Client: Which surface of the target does this minibinder cover?
The target is a bacterial ferritin-like domain-containing protein: MGFDQYHEPPEELSAETRTFARMCANLTEEAEAIGWYEQRISVEPDAAARNIMNNSLTEEYKHFSMELEHLFRAKPVWREIARGVLFQDGDIVANGEAAEKAGSEGSGAGAAQPTTAAADPSLGIGSLKESRP
The starting binder is: DEEEERLTREGERLVRRALSYLLDPGIMDNAPQVEEALGYLAEALRALEEALARDPESREAYRLRREAGKARHFFQDLGAARAVRMARQ

Predicted complex (target, then binder):
Amino acid sequence: MGFDQYHEPPEELSAETRTFARMCANLTEEAEAIGWYEQRISVEPDAAARNIMNNSLTEEYKHFSMELEHLFRAKPVWREIARGVLFQDGDIVANGEAAEKAGSEGSGAGAAQPTTAAADPSLGIGSLKESRP
Amino acid sequence: DEEEERLTREGERLVRRALSYLLDPGIMDNAPQVEEALGYLAEALRALEEALARDPESREAYRLRREAGKARHFFQDLGAARAVRMARQ
Repeated sequence: MGFDQYHEPPEELSAETRTFARMCANLTEEAEAIGWYEQRISVEPDAAARNIMNNSLTEEYKHFSMELEHLFRAKPVWREIARGVLFQDGDIVANGEAAEKAGSEGSGAGAAQPTTAAADPSLGIGSLKESRP
Repeated sequence: DEEEERLTREGERLVRRALSYLLDPGIMDNAPQVEEALGYLAEALRALEEALARDPESREAYRLRREAGKARHFFQDLGAARAVRMARQ
């Protein structure tokens, strides 16, 4: 089953918030399909059969990625945290802690030169709305 | 719209029933179960399309139709994978 999109009276939600909730539900559905394919592929002994399913799985990766980017554009704080985690080398948990910390350091004591931002040599120097399918 | 809501709940029930076949570890070699699942999904899609015809603003019916389509594509892929295996025998 899918998710209820709204947990508050819809008339009290802005159009922007309703679109955001729908995109979260869509992303959940993409993740669900990815899980179906991954599990099936892992026990499929025939390479040609796996190739058929991998082709479909790649399309789900595309949909998931497009919807995730839309959410990032809607939430700049989320987008910046994701920059510190996605596509980075190293330990995922450590990177996540550093990304969260860097986001909070703009307000005070954390400005004492956190290592993650200063270590980036590239510093050289923020509607997947329910549009028609 | 009470009929739209009924059709949407019917569609949801049919999708969940089709997806319940994924709990059977033998599903990849069980052509009758794959066909039954596809039958439930076809019925779900018909109910959800009728729900959307009655209330084009039904977001739950729209979401469920989307999920039913993804599930149908998955079961179709299971059938195609089986056909490839059988052709190699």

Consultant: A mostly helical face, running from the target's Y6 and R22 across acidic E29, E30 and E32 and aromatic W36 and Y37 to A48 and A49. The binder's helix 3 lies along it, supported by helix 1. All structures and outcomes here are computed predictions, not measurements.

Client: The binder's V84, late in helix 3, rests on the target's A48. How should V84→S rank against the start?

Consultant: Level with it in predicted binding. Serine only grazes the target's D46, A48, A49 and I52, so the valine's contact seems dispensable. The start remains the working design, our reference for comparisons.

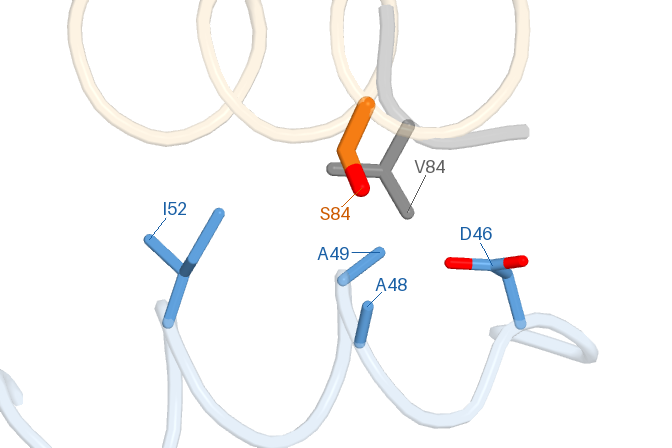
V84→S beside the target's D46, A48, A49 and I52, with the old side chain gray, the new one orange and target residues blue. Each close-up shows one of several predicted models, with close polar atoms joined by dashes; the text follows the consensus of the predictions, so the two can differ.

Client: The binder's L64, on helix 3, has no lasting target contact. What would you anticipate from L64→I?

Consultant: Essentially no change in predicted binding. Isoleucine finds no partner either, so moving the side chain's branch probably goes unnoticed by the target.

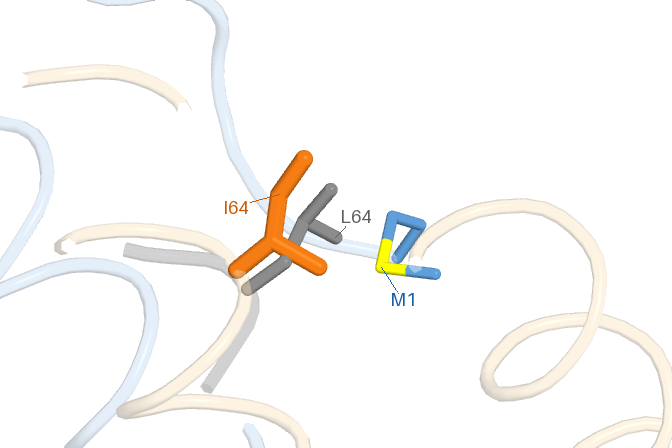
L64→I, shown with the target's M1.

Client: What is the expected outcome of L64→Y, at that same unengaged position?

Consultant: Probably unchanged binding. Tyrosine reaches the target's M1, while the binder's R63 loses its salt bridge to the target's E29. Gains and losses may cancel, and L64 stays.

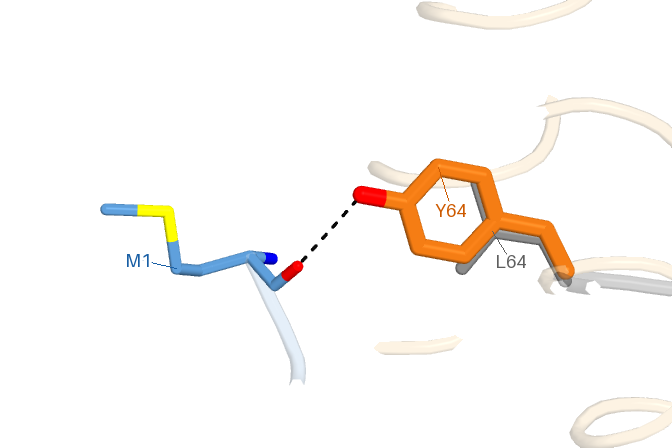
L64→Y, shown with the target's M1.

Client: The binder's A81, on helix 3, sits against the target's A49. What happens if we go with A81→L?

Consultant: Predicted binding gets weaker. This variant cannot be placed reliably on the target, so there are no new contacts to read. The helices may approach too closely here to accommodate leucine.

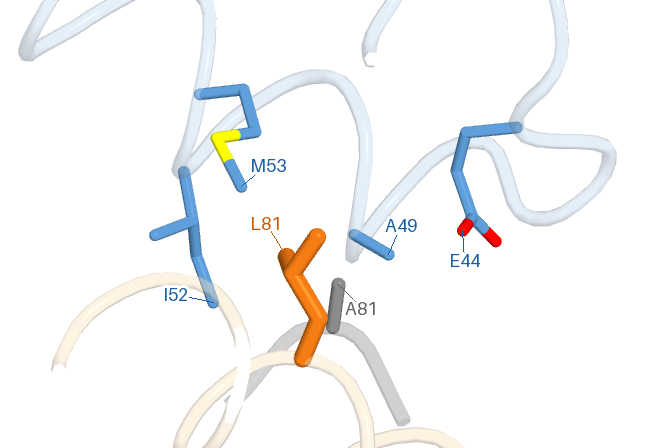
A81→L, shown with the target's E44, A49, I52 and M53.

Client: The binder's Y62, early in helix 3, just brushes the target's tail at E130, S131 and R132. Where should Y62→D rank?

Consultant: Level with the working design, by prediction. Aspartate only skims the target's R22, apparently too lightly to profit from the opposite charge.

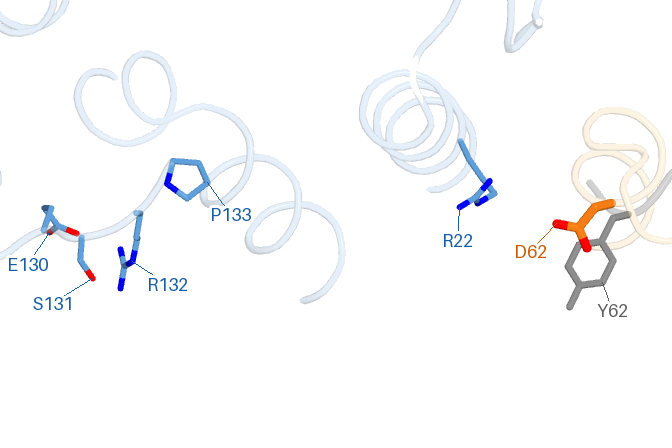
Y62→D, shown with the target's R22 and E130 through P133.

Client: The binder's E12, on helix 1, makes no consistent contact with the target. What would you anticipate from E12→D?

Consultant: Essentially the same predicted binding. Aspartate also stays off the target, and shortening a side chain there while keeping its charge probably matters little.

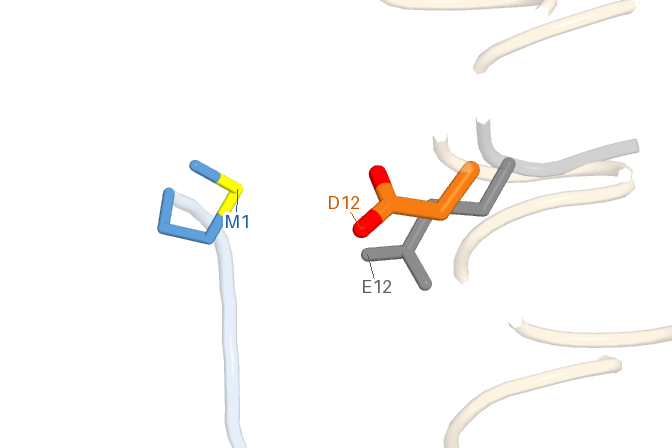
E12→D, shown with the target's M1.

Client: The binder's A71, midway along helix 3, touches the target's W36. What is expected of A71→I?

Consultant: Binding is predicted to hold steady. Isoleucine still meets that ring, but the binder's L19 loses touch with it, so one hydrophobic contact may simply replace another.

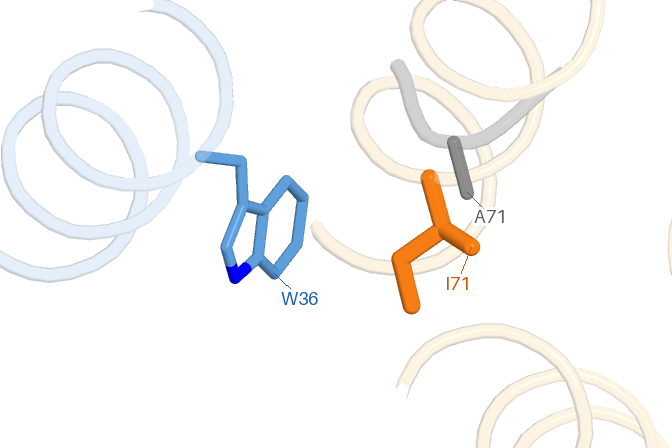
A71→I, shown with the target's W36.

Client: Back at the binder's Y62, with its faint touch on the target's tail, what happens with Y62→I?

Consultant: Nothing really; predicted binding is roughly unchanged. Isoleucine holds no target contact, suggesting that this position contributes little in the present arrangement. The working design is still the start.

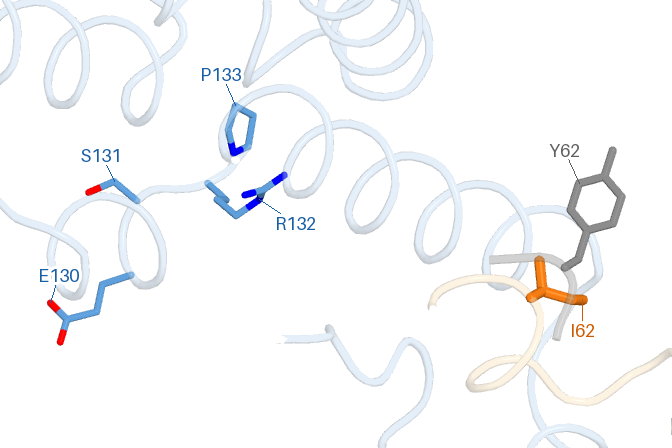
Y62→I, shown with the target's E130 through P133.

Client: The binder's E67, on helix 3, lies near the target's E29 and E32, which share its charge. How should E67→R rank?

Consultant: Above the working design in predicted binding. Arginine lies against the target's E29 and forms a salt bridge with its E32, probably turning repulsion into attraction. Although the binder's R66 loses its bridge to the target's E29, this variant becomes the working design.

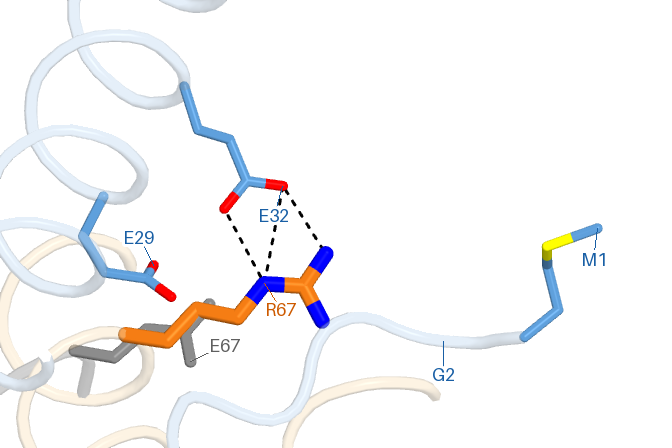
E67→R, shown with the target's E29 and E32.

Client: The binder's L19 reaches from helix 1 to the target's W36. What would you anticipate from L19→Y?

Consultant: Essentially no change in modelled binding. Tyrosine meets the same tryptophan, and a ring apparently serves no better than leucine, which stays.

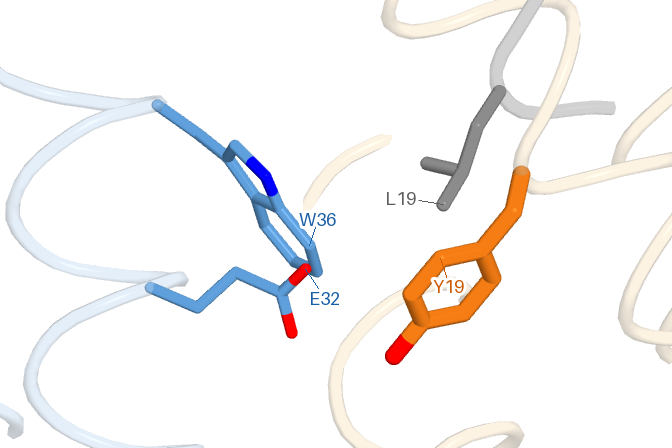
L19→Y, shown with the target's E32 and W36.

Client: In this working design, the binder's Y62 leans on the target's R22 and hydrogen-bonds to its N26. What is the expected outcome of Y62→E?

Consultant: Probably diminished binding. Glutamate hardly reaches the target's R22, and the hydrogen bond is gone. Tyrosine now has contacts to lose, which may be why replacing it costs more than it does in the starting design.

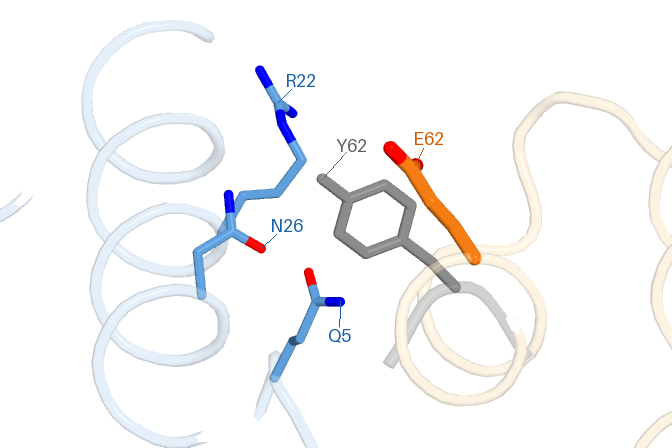
Y62→E, shown with the target's Q5, R22 and N26.

Client: What happens with L19→F, where the binder's leucine touches the target's W36?

Consultant: Predicted binding stays about the same. Phenylalanine keeps that contact, while the binder's L22 loses its own with the tryptophan. Leucine, tyrosine and phenylalanine all seem to supply enough nonpolar surface here.

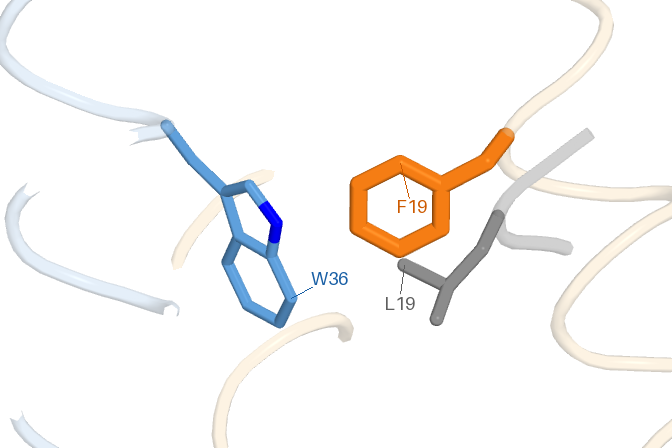
L19→F, shown with the target's W36.

Client: How should Y62→F rank, given the binder tyrosine's contacts with the target's R22 and N26?

Consultant: Below the working design, by prediction. Phenylalanine makes no lasting target contact, and the binder's R66 also loses its hydrogen bond to the target's N26. Since only the hydroxyl is removed, that group probably helps hold the ring in place.

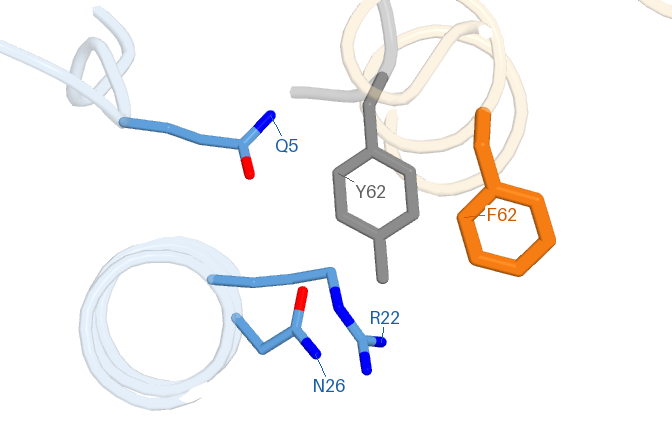
Y62→F, shown with the target's Q5, R22 and N26.

Client: The binder's R67 lies against the target's E29 and pairs with its E32. What would you anticipate from R67→V?

Consultant: A decline in predicted binding. Valine still touches the target's E29 but cannot form the salt bridge. That suggests arginine offers more than the removal of an acid: its positive charge helps too.

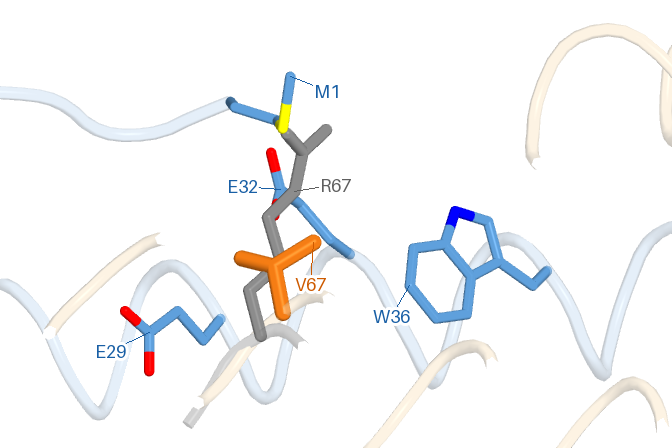
R67→V, shown with the target's E29, E32 and W36.

Client: What is expected of A71→K, where the binder's alanine meets the target's W36?

Consultant: Binding is predicted to diminish. Lysine keeps that contact and adds a salt bridge to the target's E32, so the contacts don't explain the result. Since isoleucine is tolerated in the starting design, partly burying a charge is a likelier cost than size alone.

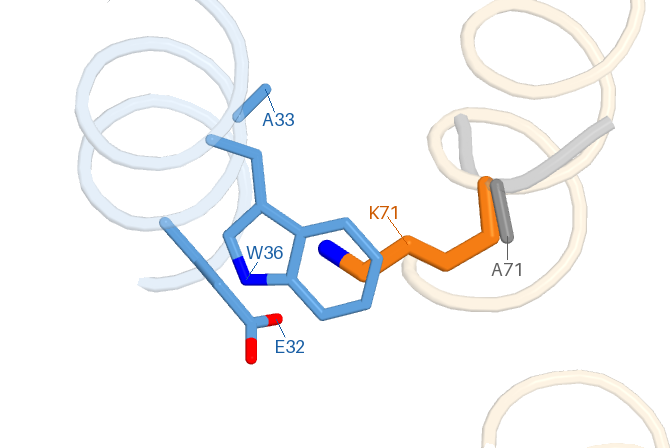
A71→K, shown with the target's E32, A33 and W36.

Client: The binder's R66, on helix 3, touches and hydrogen-bonds to the target's N26, and bridges to the target's E30 and E67. What happens with R66→K?

Consultant: Predicted binding improves, and the change joins the working design. Lysine gives up the hydrogen bond but keeps both bridges and rests on the target's N26 and E29. The binder's R63 now meets the target's A25 and E29, and the binder's E57 pairs with the target's R22. The slimmer cation may let its neighbours settle closer.

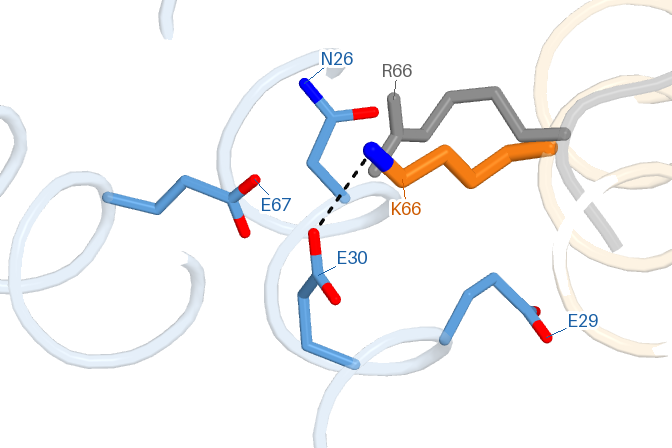
R66→K, shown with the target's N26, E29, E30 and E67.

Client: How should K66→H rank, replacing that binder lysine with its bridges to the target's E30 and E67?

Consultant: Below the working design in predicted binding. Histidine touches the target's N26, E29 and E30 but forms neither bridge, probably because it is shorter and mostly uncharged at neutral pH.

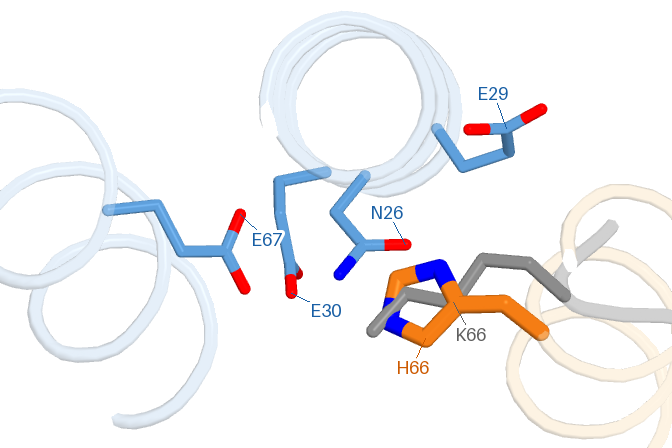
K66→H, shown with the target's N26, E29, E30 and E67.

Client: The binder's R59, near the start of helix 3, hydrogen-bonds to the backbone of the target's Q5 and touches its Y6. What would you anticipate from R59→L?

Consultant: A predicted improvement, so the change is kept. Leucine loses the hydrogen bond but nestles among the target's Q5, Y6, A21 and R22. A compact nonpolar group probably fits this patch better, and it removes a positive charge near the target's R18 and R22.

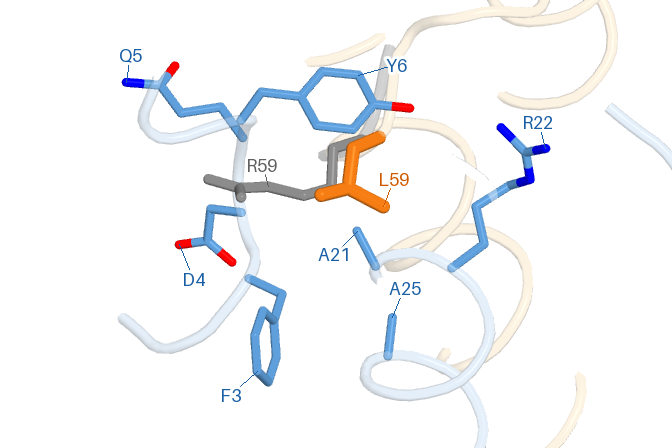
R59→L, shown with the target's Q5, Y6, A21 and R22.

Client: Which design ranks highest overall?

Consultant: The variant with E67→R + R66→K + R59→L, which is predicted to bind far better than the start and has a confidently modelled interface.
Its sequence is: DEEEERLTREGERLVRRALSYLLDPGIMDNAPQVEEALGYLAEALRALEEALARDPESLEAYRLRKRAGKARHFFQDLGAARAVRMARQ

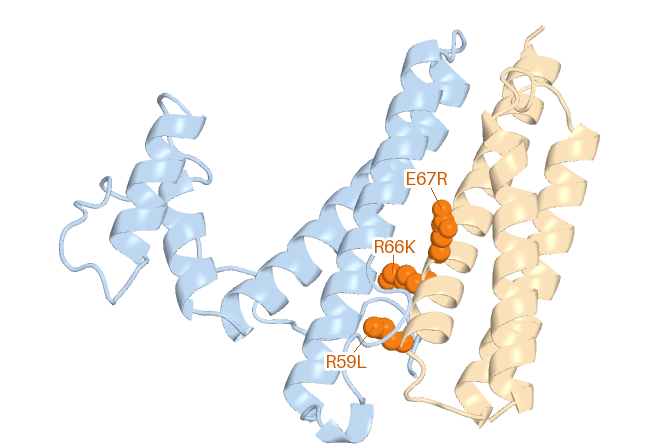
The whole final complex, with the target pale blue, the binder pale orange and side chains that differ from the start as orange spheres.

Client: So what does this target want from a binder?

Consultant: The predictions favor a helix that presents positive charges to the acidic middle of the site. On the binder, that means arginine at 67 for the target's E32, and lysine, ahead of arginine or histidine, at 66 for the target's E30 and E67. The binder's R63 and K70 add salt bridges, though no variant tests them. Early in the helix, the favored residues are leucine at 59, by the target's Y6 and A21, and tyrosine at 62, with its hydroxyl available to the target's N26.

Farther along, the binder's L19, L22, A71 and F74 cover the target's W36 with nonpolar surface, and extra hydrophobic bulk at 19 or 71 brings no predicted gain. The binder's D77 hydrogen-bonds to the target's Y37 and S56, and the binder's R85 and R88 pair with the target's E44 and D46, though these polar contacts are also untested.

On the binder, the predictions argue against glutamate or valine at 67, histidine at 66, lysine at 71, leucine in place of the small A81, and replacing Y62 once it is engaged. Positive charge appears to help only where it fits: a new salt bridge alone does not ensure better predicted binding.